The starting design is a 93-residue helical minibinder set against a DUF1828 domain-containing protein from Acidobacteriota. Its structures and binding outcomes are all computed, with no laboratory measurement behind them.

Target sequence: MSYLVTPFEVTSKALPGPVRVRFVHLFPGIATRHSDTMDCVFLADGRRVIVAISCSDLTRLREREHRPLSDQQLADLAALLLRRTLEQGNDPTQSELFLGGDQLIALARELRYL

Starting binder: SDVSEEEIKEIKKLLKKQFKLLKKLYKKKDEKYIKKFVKYARKLRDIVGPENVNVEEAEEALEEGKLDGIRHALEWLVIKYGLDIDSPKIINN

The two are predicted to dock like this:
């Protein structure tokens, strides 16, 4: 579980330098912080980042597509959202990044998981 | 994880019961089903540890109707322990 996403680096014009990202784990947010989410936890330059994926939207997607997204696919979606947040120069350590609704579907299609 | 083969069988039994209760809770919120679910959650916690099962949070989530979060948390445990449980079949049947 700890190695679902290979460490990666983010560079952009909006950043003063490269940001190194490491995957920590995927864990149910209900069990830790009373959140109806599956949490993908990363370290961005050693600082903790949570990408929280809506469980209700995952269930609706499963019903529509007749199959669940795998843990690997969830981690990849979270990593994509985090990469884009960093590329825009936004600080992802202040609060959780939320992934749900139309954005979840759009990113899943972009990665060709739908 | 560092659980015995006997403990794996008990984890599987408890999770199957929780998935069946979850199916019932999807149809109608019922405090008796929540209490039974919580009872099984305590037994599960005693085997797998509080870092893997938070009984108080599970009870609050069930009372608030966060059934999808509970479902995904149970499925996470199925994967963690490599269990042969077809949870969509139990819930959707």
């Amino acid at each position: 579980m700890s190695y679902l996403v290979t460490p990666f680096e983010v560079t952009s014009k909006a950043l003063p330098g490269p940001v190194r990202v490491r995957f920590v784990h995927l864990f149910p947010g209900i069990a830790t912080r009373h959140s109806d989410t599956m949490d993908c936890v990363f370290l961005a330059d050693g600082r903790r980042v949570i990408v929280a994926i809506s469980c209700s939207d995952l269930t609706r997607l499963r019903e529509r597509e007749h199959r669940p997204l795998s843990d690997q696919q969830l981690a990849d979606l979270a990593a994509l959202l985090l990469r884009r947040t960093l590329e825009q120069g936004n600080d992802p350590t202040q609060s959780e990044l939320f992934l749900g609704g139309d954005q979840l579907i759009a990113l899943a299609r972009e990665l060709r998981y739908l | 994880s560092d659980v015995s083969e006997e403990e794996i069988k008990e984890i599987k039994k408890l999770l199957k019961k929780q998935f069946k209760l979850l199916k019932k809770l999807y149809k109608k919120k019922d405090e008796k089903y929540i209490k039974k679910f919580v009872k099984y959650a305590r037994k599960l916690r005693d085997i797998v540890g509080p870092e893997n099962v938070n009984v108080e949070e599970a009870e609050e989530a069930l009372e608030e109707g966060k059934l999808d979060g509970i479902r995904h948390a149970l499925e996470w445990l199925v994967i963690k322990y490599g269990l042969d449980i077809d949870s969509p079949k139990i819930i959707n049947n």

The binder's fourth helix lies across the site, with Asp68 and His72 against the target helix around Cys55, Glu75 paired with target Arg62, and Trp76 on the target strand from Leu26 to Pro28. The third helix and nearby loops cover target Ile30, Ala31 and His34. Each step makes one or more substitutions in the working design, the best version so far.

I'm curious: does changing Asp68 to Thr and His72 to Leu hold the target more firmly than the starting design does?

Prediction: No, far less firmly. Binder Asp68 and His72 both hydrogen-bond to target Thr59, and the histidine also rests against target Met38, Cys55 and Leu58. The variant cannot be placed reliably, so its contacts are unknown. Lost polar anchoring is plausible, but neither substitution can be blamed alone.

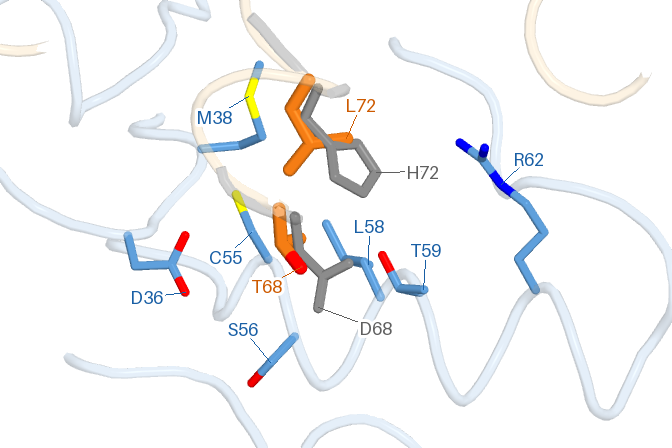
Asp68 to Thr and His72 to Leu, laid onto the earlier pose near target Met38, Cys55 and Thr59, with old side chains gray, new ones orange and target residues blue. Dashes in these pictures mark polar contacts in a single prediction; the text follows the consensus of the predictions, so the two can differ.

Does Lys66 to Arg together with Asp68 to Ala help, hurt or make no difference?

Prediction: It hurts badly. Binder Lys66 touches target Ile30 and Asp36 and hydrogen-bonds to the backbone of target His34. Arginine keeps the charge, whereas alanine cannot reproduce Asp68's bond to target Thr59. Again no trustworthy pose emerges. Both steps remove Asp68, which makes that loss a suspect without isolating it.

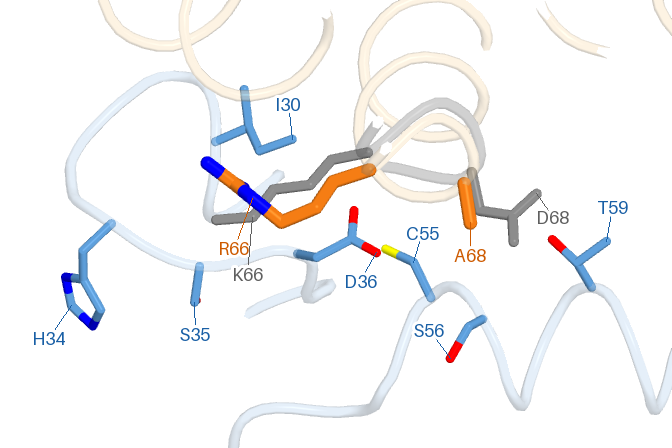
Lys66 to Arg and Asp68 to Ala, with target His34, Asp36 and Thr59.

How does Glu75 to Gln compare with the working design?

Prediction: It probably underperforms. Glutamine is about the size of glutamate but lacks the charge for a salt bridge with target Arg62. The new pose is uncertain, but a setback from so conservative a change suggests that the charge matters.

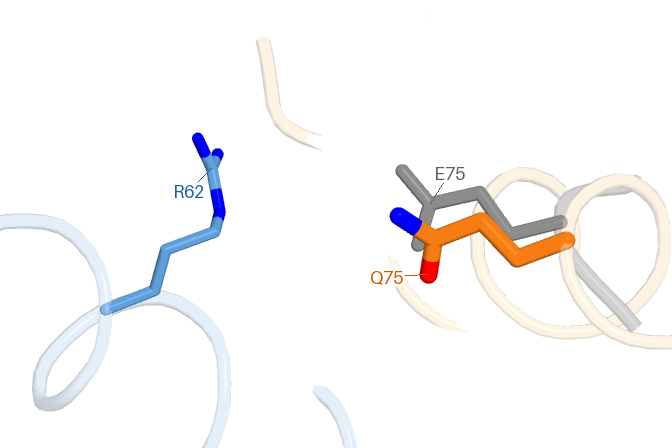
Glu75 to Gln beside target Arg62.

True or false: with Ala58 to Ile, the binder no longer binds as well as the working design?

Prediction: False; it should bind about as well. Neither side chain makes lasting contact with the target from this spot on the third helix, so the added bulk seems to have nothing to grip.

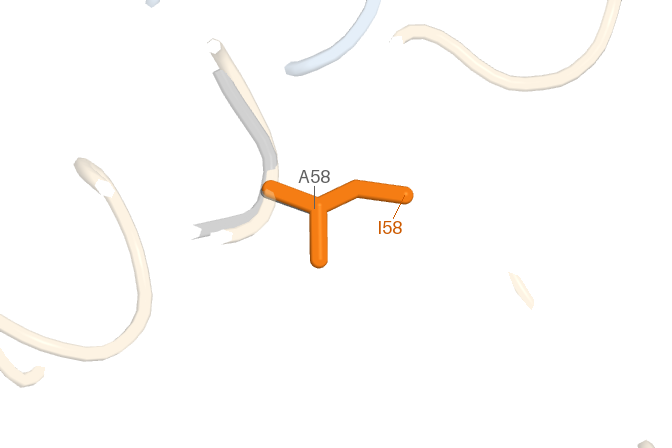
Ala58 to Ile, with no target residue near enough to draw.

Does His72 to Gln leave the target more firmly bound?

Prediction: No, about as firmly. Glutamine stays against target Met38 and Cys55 but gives up the contact with Leu58 and the hydrogen bond to Thr59. Those particular histidine contacts apparently add little net benefit. The starting design remains the working design.

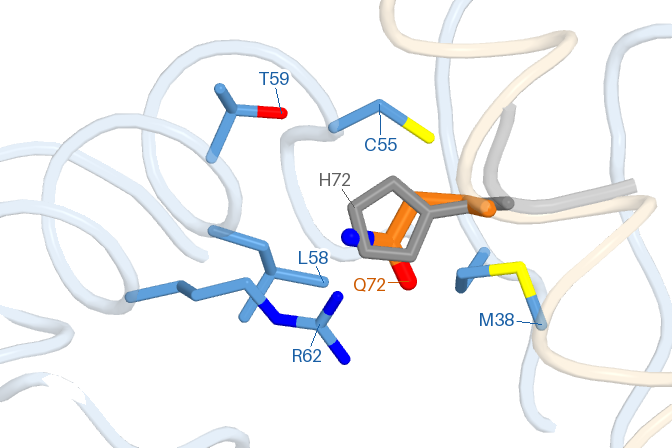
His72 to Gln among target Met38, Cys55, Leu58 and Thr59.

How would you rate His72 to Tyr: helpful, harmful or neutral?

Prediction: Very helpful. Tyrosine keeps the packing against target Met38, Cys55 and Leu58, and hydrogen-bonds to target Arg62 in place of Thr59. Its larger ring probably fills this nonpolar patch better while carrying a hydroxyl out to the arginine. Tyr72 joins the working design.

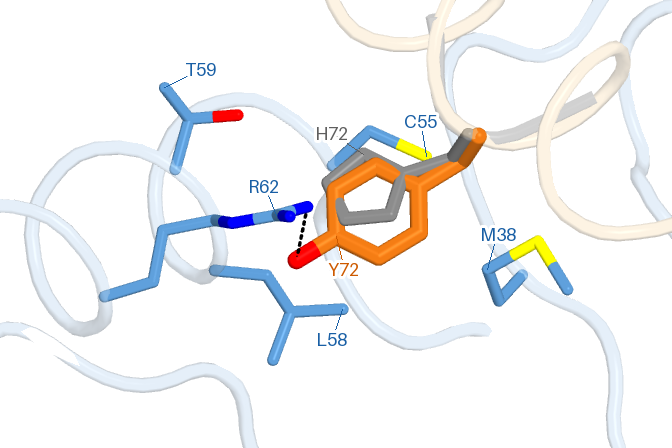
His72 to Tyr among target Met38, Cys55, Leu58 and Arg62.

How does the binder fare with Glu57 to Ala?

Prediction: It probably outperforms the working design. The glutamate lies against target His34 and hydrogen-bonds to it, while alanine sits on target Ile30. The neighbors adjust too. Binder Glu60 now hydrogen-bonds to His34 as Glu64 lets go, and binder Ile70 replaces Lys66 against Ile30. A small nonpolar residue may let this edge settle more snugly. Ala57 is carried forward.

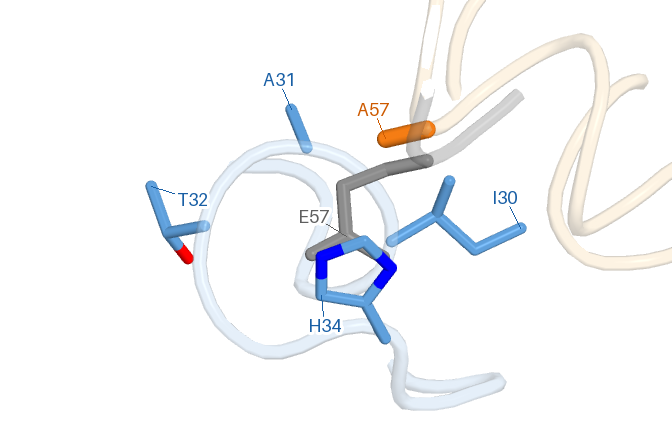
Glu57 to Ala near target Ile30, Ala31 and His34.

True or false: Arg71 to Asp weakens the working design's hold on the target?

Prediction: True, and by a lot. Binder Arg71 sits close to target Arg62, positive beside positive, and aspartate turns that into a salt bridge. However, binder Tyr72 and Glu75 both lose their bonds to Arg62, and binder Lys89 brings another positive charge near it. The new pair seems to displace more valuable interactions.

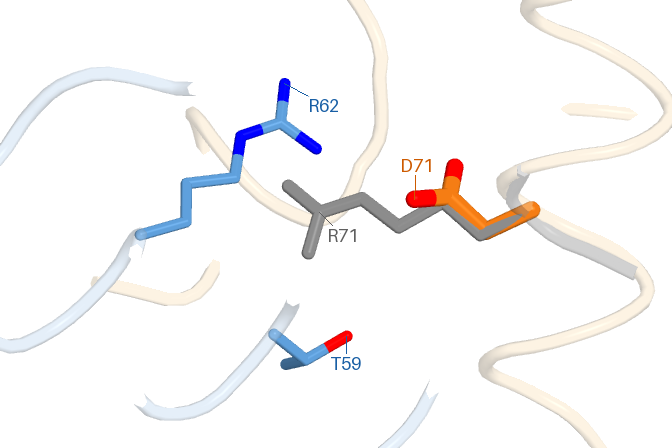
Arg71 to Asp with target Thr59 and Arg62.

Would Tyr72 to Ile give a firmer grip than the working design has?

Prediction: No, a much weaker one. Isoleucine still touches target Met38, Cys55 and Leu58, but it cannot hydrogen-bond to Arg62, and binder Asp68 loses its bond to target Thr59. Reaching the nonpolar patch is apparently only part of what tyrosine provides.

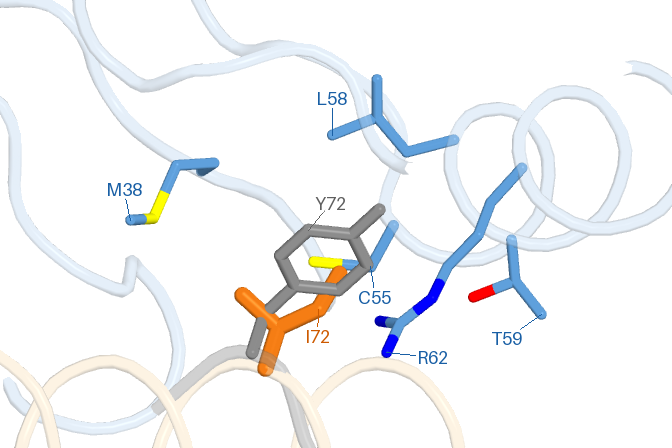
Tyr72 to Ile among target Met38, Cys55, Leu58 and Arg62.

Is Ile79 to Arg, combined with Pro88 to Asp, a help, a hindrance or neither?

Prediction: A help. Isoleucine only grazes target Asp71, whereas arginine lies against it and forms a salt bridge. On the binder's fifth helix, Pro88 has no lasting target contact, but aspartate pairs with target Arg62 without displacing its other partners. Both new charges complement the target, and the credit cannot be divided. Both enter the working design.

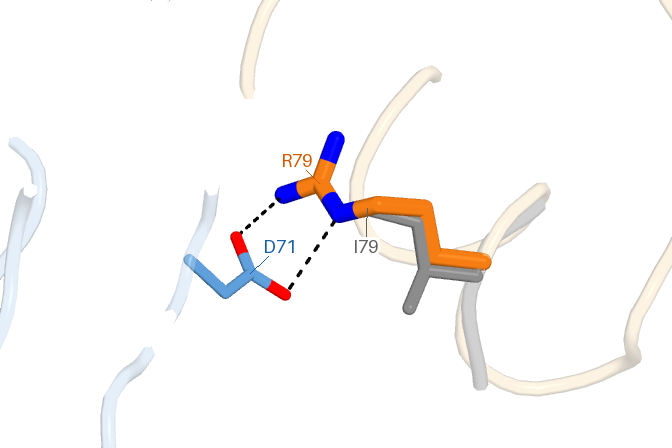
Ile79 to Arg beside target Asp71.

How does Glu60 to Ser plus Tyr72 to Ser measure up against the working design?

Prediction: It probably falls far short. Ser60 just brushes target His34, where glutamate makes a hydrogen bond. Ser72 still meets target Met38 and Cys55 but reaches neither Leu58 nor Arg62. The isoleucine result suggests that losing tyrosine is costly, though either substitution could contribute here.

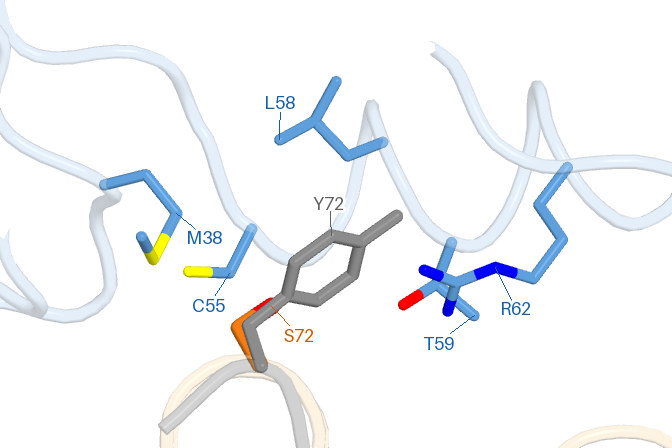
Tyr72 to Ser with target Met38, Cys55, Leu58 and Arg62.

True or false: Ala61 to Phe makes the binder bind less well?

Prediction: False; binding is expected to stay about the same. Alanine touches target Ile30, and phenylalanine spreads onward over His34, Ser35 and Asp36. Among other shifts, binder Asn54 gains a hydrogen bond to target His34, but binder Lys66 releases His34 and Asp36, and binder Ile70 leaves Ile30. The gains and losses may cancel. Ala61 stays.

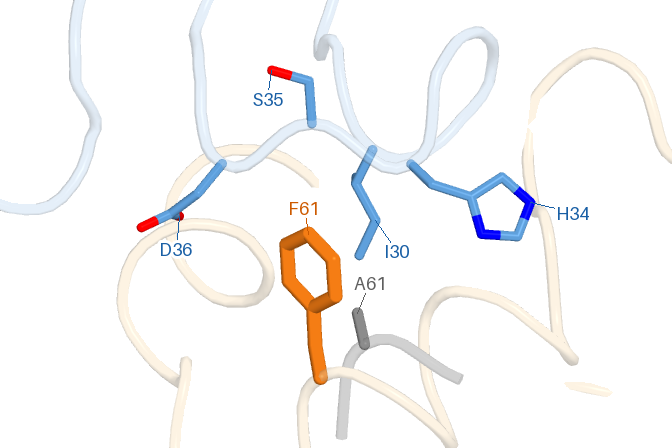
Ala61 to Phe near target Ile30, His34, Ser35 and Asp36.

I wonder, does Asp68 to Glu bind the target more tightly?

Prediction: No, less tightly. Glutamate still rests on target Cys55, Ser56 and Thr59, but the hydrogen bond to Thr59 is gone and its negative charge approaches target Asp36. Binder Ala57 also slips off target Ile30. The shorter aspartate seems to have the right reach for this spot.

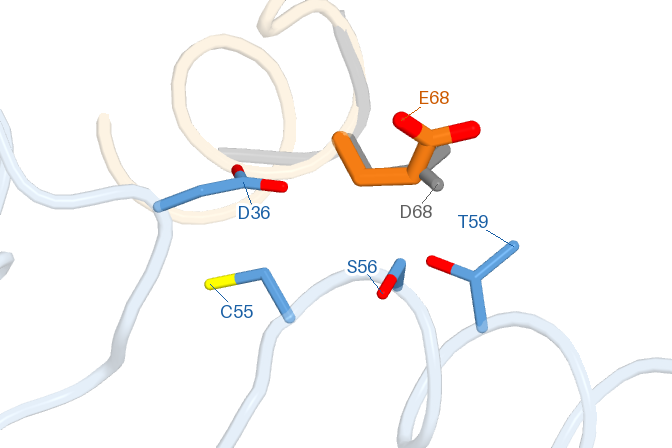
Asp68 to Glu with target Asp36, Cys55, Ser56 and Thr59.

What is your call on Arg79 to Lys: helps, hurts or neutral?

Prediction: Neutral. Lysine preserves the packing and salt bridge with target Asp71 and also touches target Met1. Either long, positive side chain appears to serve, and the working design keeps arginine.

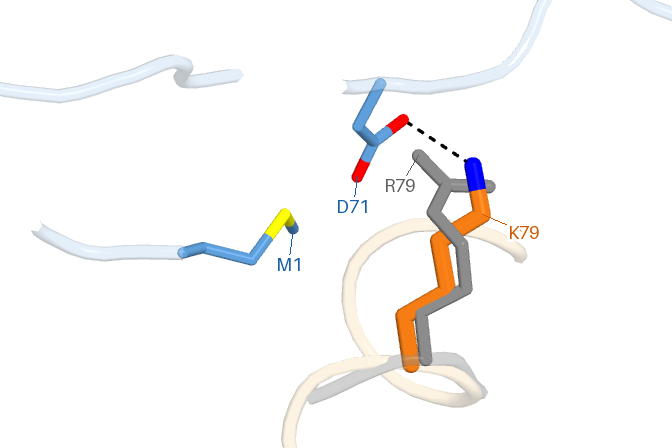
Arg79 to Lys near target Met1 and Asp71.

Where does Tyr72 to Met leave the binder relative to the working design?

Prediction: Probably behind it. Methionine covers target Met38, Cys55 and Leu58, but the hydrogen bond to Arg62 disappears, as does the one from binder Asp68 to target Thr59. The cost is smaller than with isoleucine despite the same lost bonds, perhaps because a long, flexible chain fills the space better than a branched one.

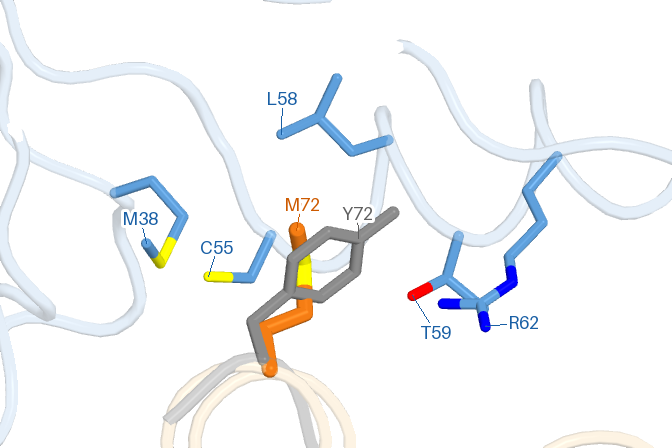
Tyr72 to Met among target Met38, Cys55, Leu58 and Arg62.

True or false: with Arg71 to Glu, binding falls below that of the working design?

Prediction: True, far below. Like aspartate, glutamate replaces the like-charge pairing with a salt bridge to target Arg62. This time binder Tyr72 and Asp88 lose their bonds to that arginine. Both acids cost the tyrosine its hydrogen bond, which suggests that a negative charge here competes with a better arrangement.

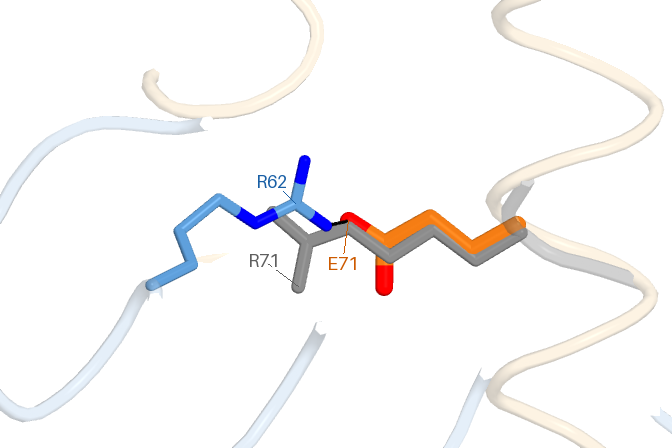
Arg71 to Glu beside target Arg62.

Is the target held more firmly after Tyr72 to Val?

Prediction: No, much less firmly. Valine touches target Met38 and Cys55 but loses both the packing on Leu58 and the bond to Arg62. Binder Trp76 picks up target Met38, while binder Ala57 leaves target Ile30. A short, branched side chain seems unable to span this site.

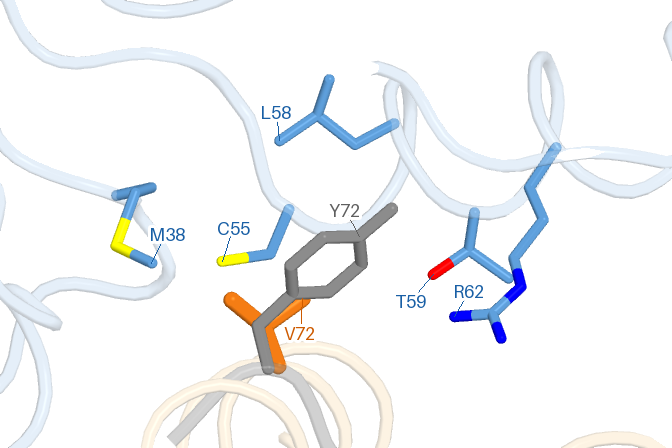
Tyr72 to Val with target Met38, Cys55, Leu58 and Arg62.

Taken together, do Ile70 to Trp and Ala73 to Ile help, hurt or change nothing?

Prediction: They hurt a great deal. Tryptophan keeps position 70 on target Ile30, and Ile73 extends from target Pro28 onto Ile30 and Ala31. Binder Lys66 loses its hydrogen bond to the backbone of target His34. These contacts do not readily explain so large a drop, although crowding by either larger residue is possible.

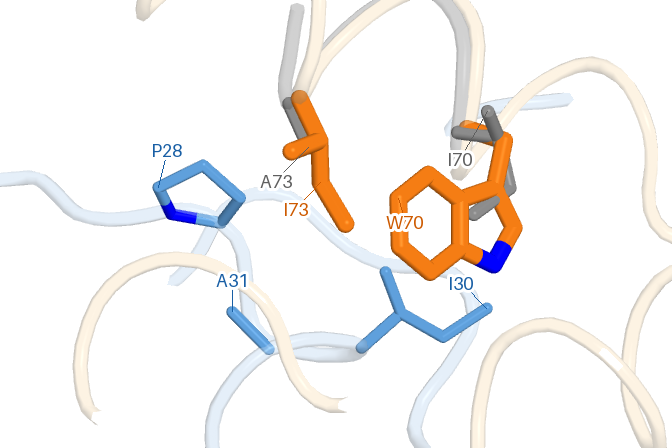
Ile70 to Trp and Ala73 to Ile near target Pro28, Ile30 and Ala31.

How does Leu83 to Val stack up against the working design?

Prediction: It probably matches it. Neither residue engages the target consistently from this binder loop, so trimming the side chain likely leaves the interface alone. Leu83 stays.

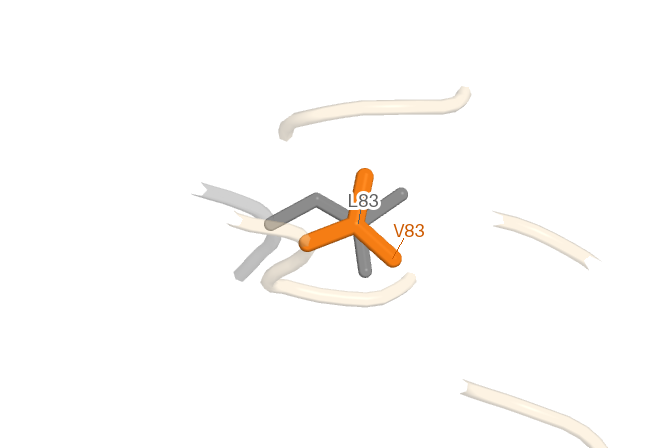
Leu83 to Val, with no target residue near enough to draw.

The best design overall carries His72 to Tyr, Glu57 to Ala, Ile79 to Arg and Pro88 to Asp, and is predicted to bind far better than the start.

Final binder: SDVSEEEIKEIKKLLKKQFKLLKKLYKKKDEKYIKKFVKYARKLRDIVGPENVNVEAAEEALEEGKLDGIRYALEWLVRKYGLDIDSDKIINN

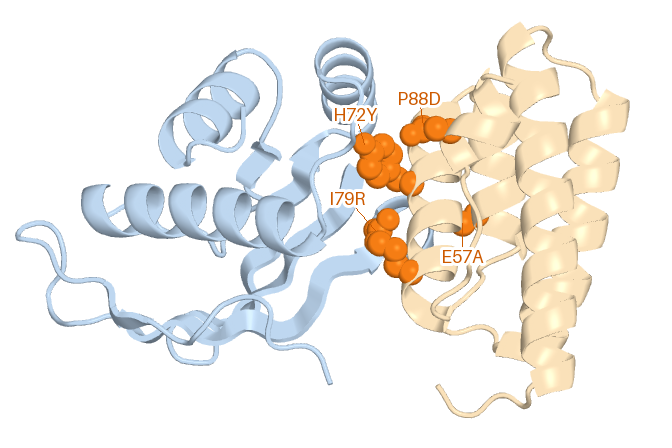
The final complex, with the target pale blue, the binder pale orange and side chains that differ from the start as orange spheres.

For this target, the predictions favor an interface built around the binder's fourth helix. The clearest preference is tyrosine at position 72, with its ring on target Met38, Cys55 and Leu58 and a hydrogen bond to Arg62. Nearby, they favor a short aspartate at 68 for target Thr59 and a negative charge at 75 for target Arg62. Arginine or lysine at 79, facing target Asp71, does well in combination with aspartate at 88, and alanine suits position 57 beside target Ile30. Binder Asn54, Gly69 and Trp76 also supply hydrogen bonds, though no step tests them.

The predictions argue against aliphatic replacements for Tyr72, a longer acid at 68, and enlarging positions 70 and 73 together. Extra bulk at 61 and the substitutions away from the interface at 58 and 83 bring no expected gain. An acid at binder position 71 is strongly disfavored even though it makes a salt bridge, so a new partner for target Arg62 looks worthwhile only if the existing ones stay in place.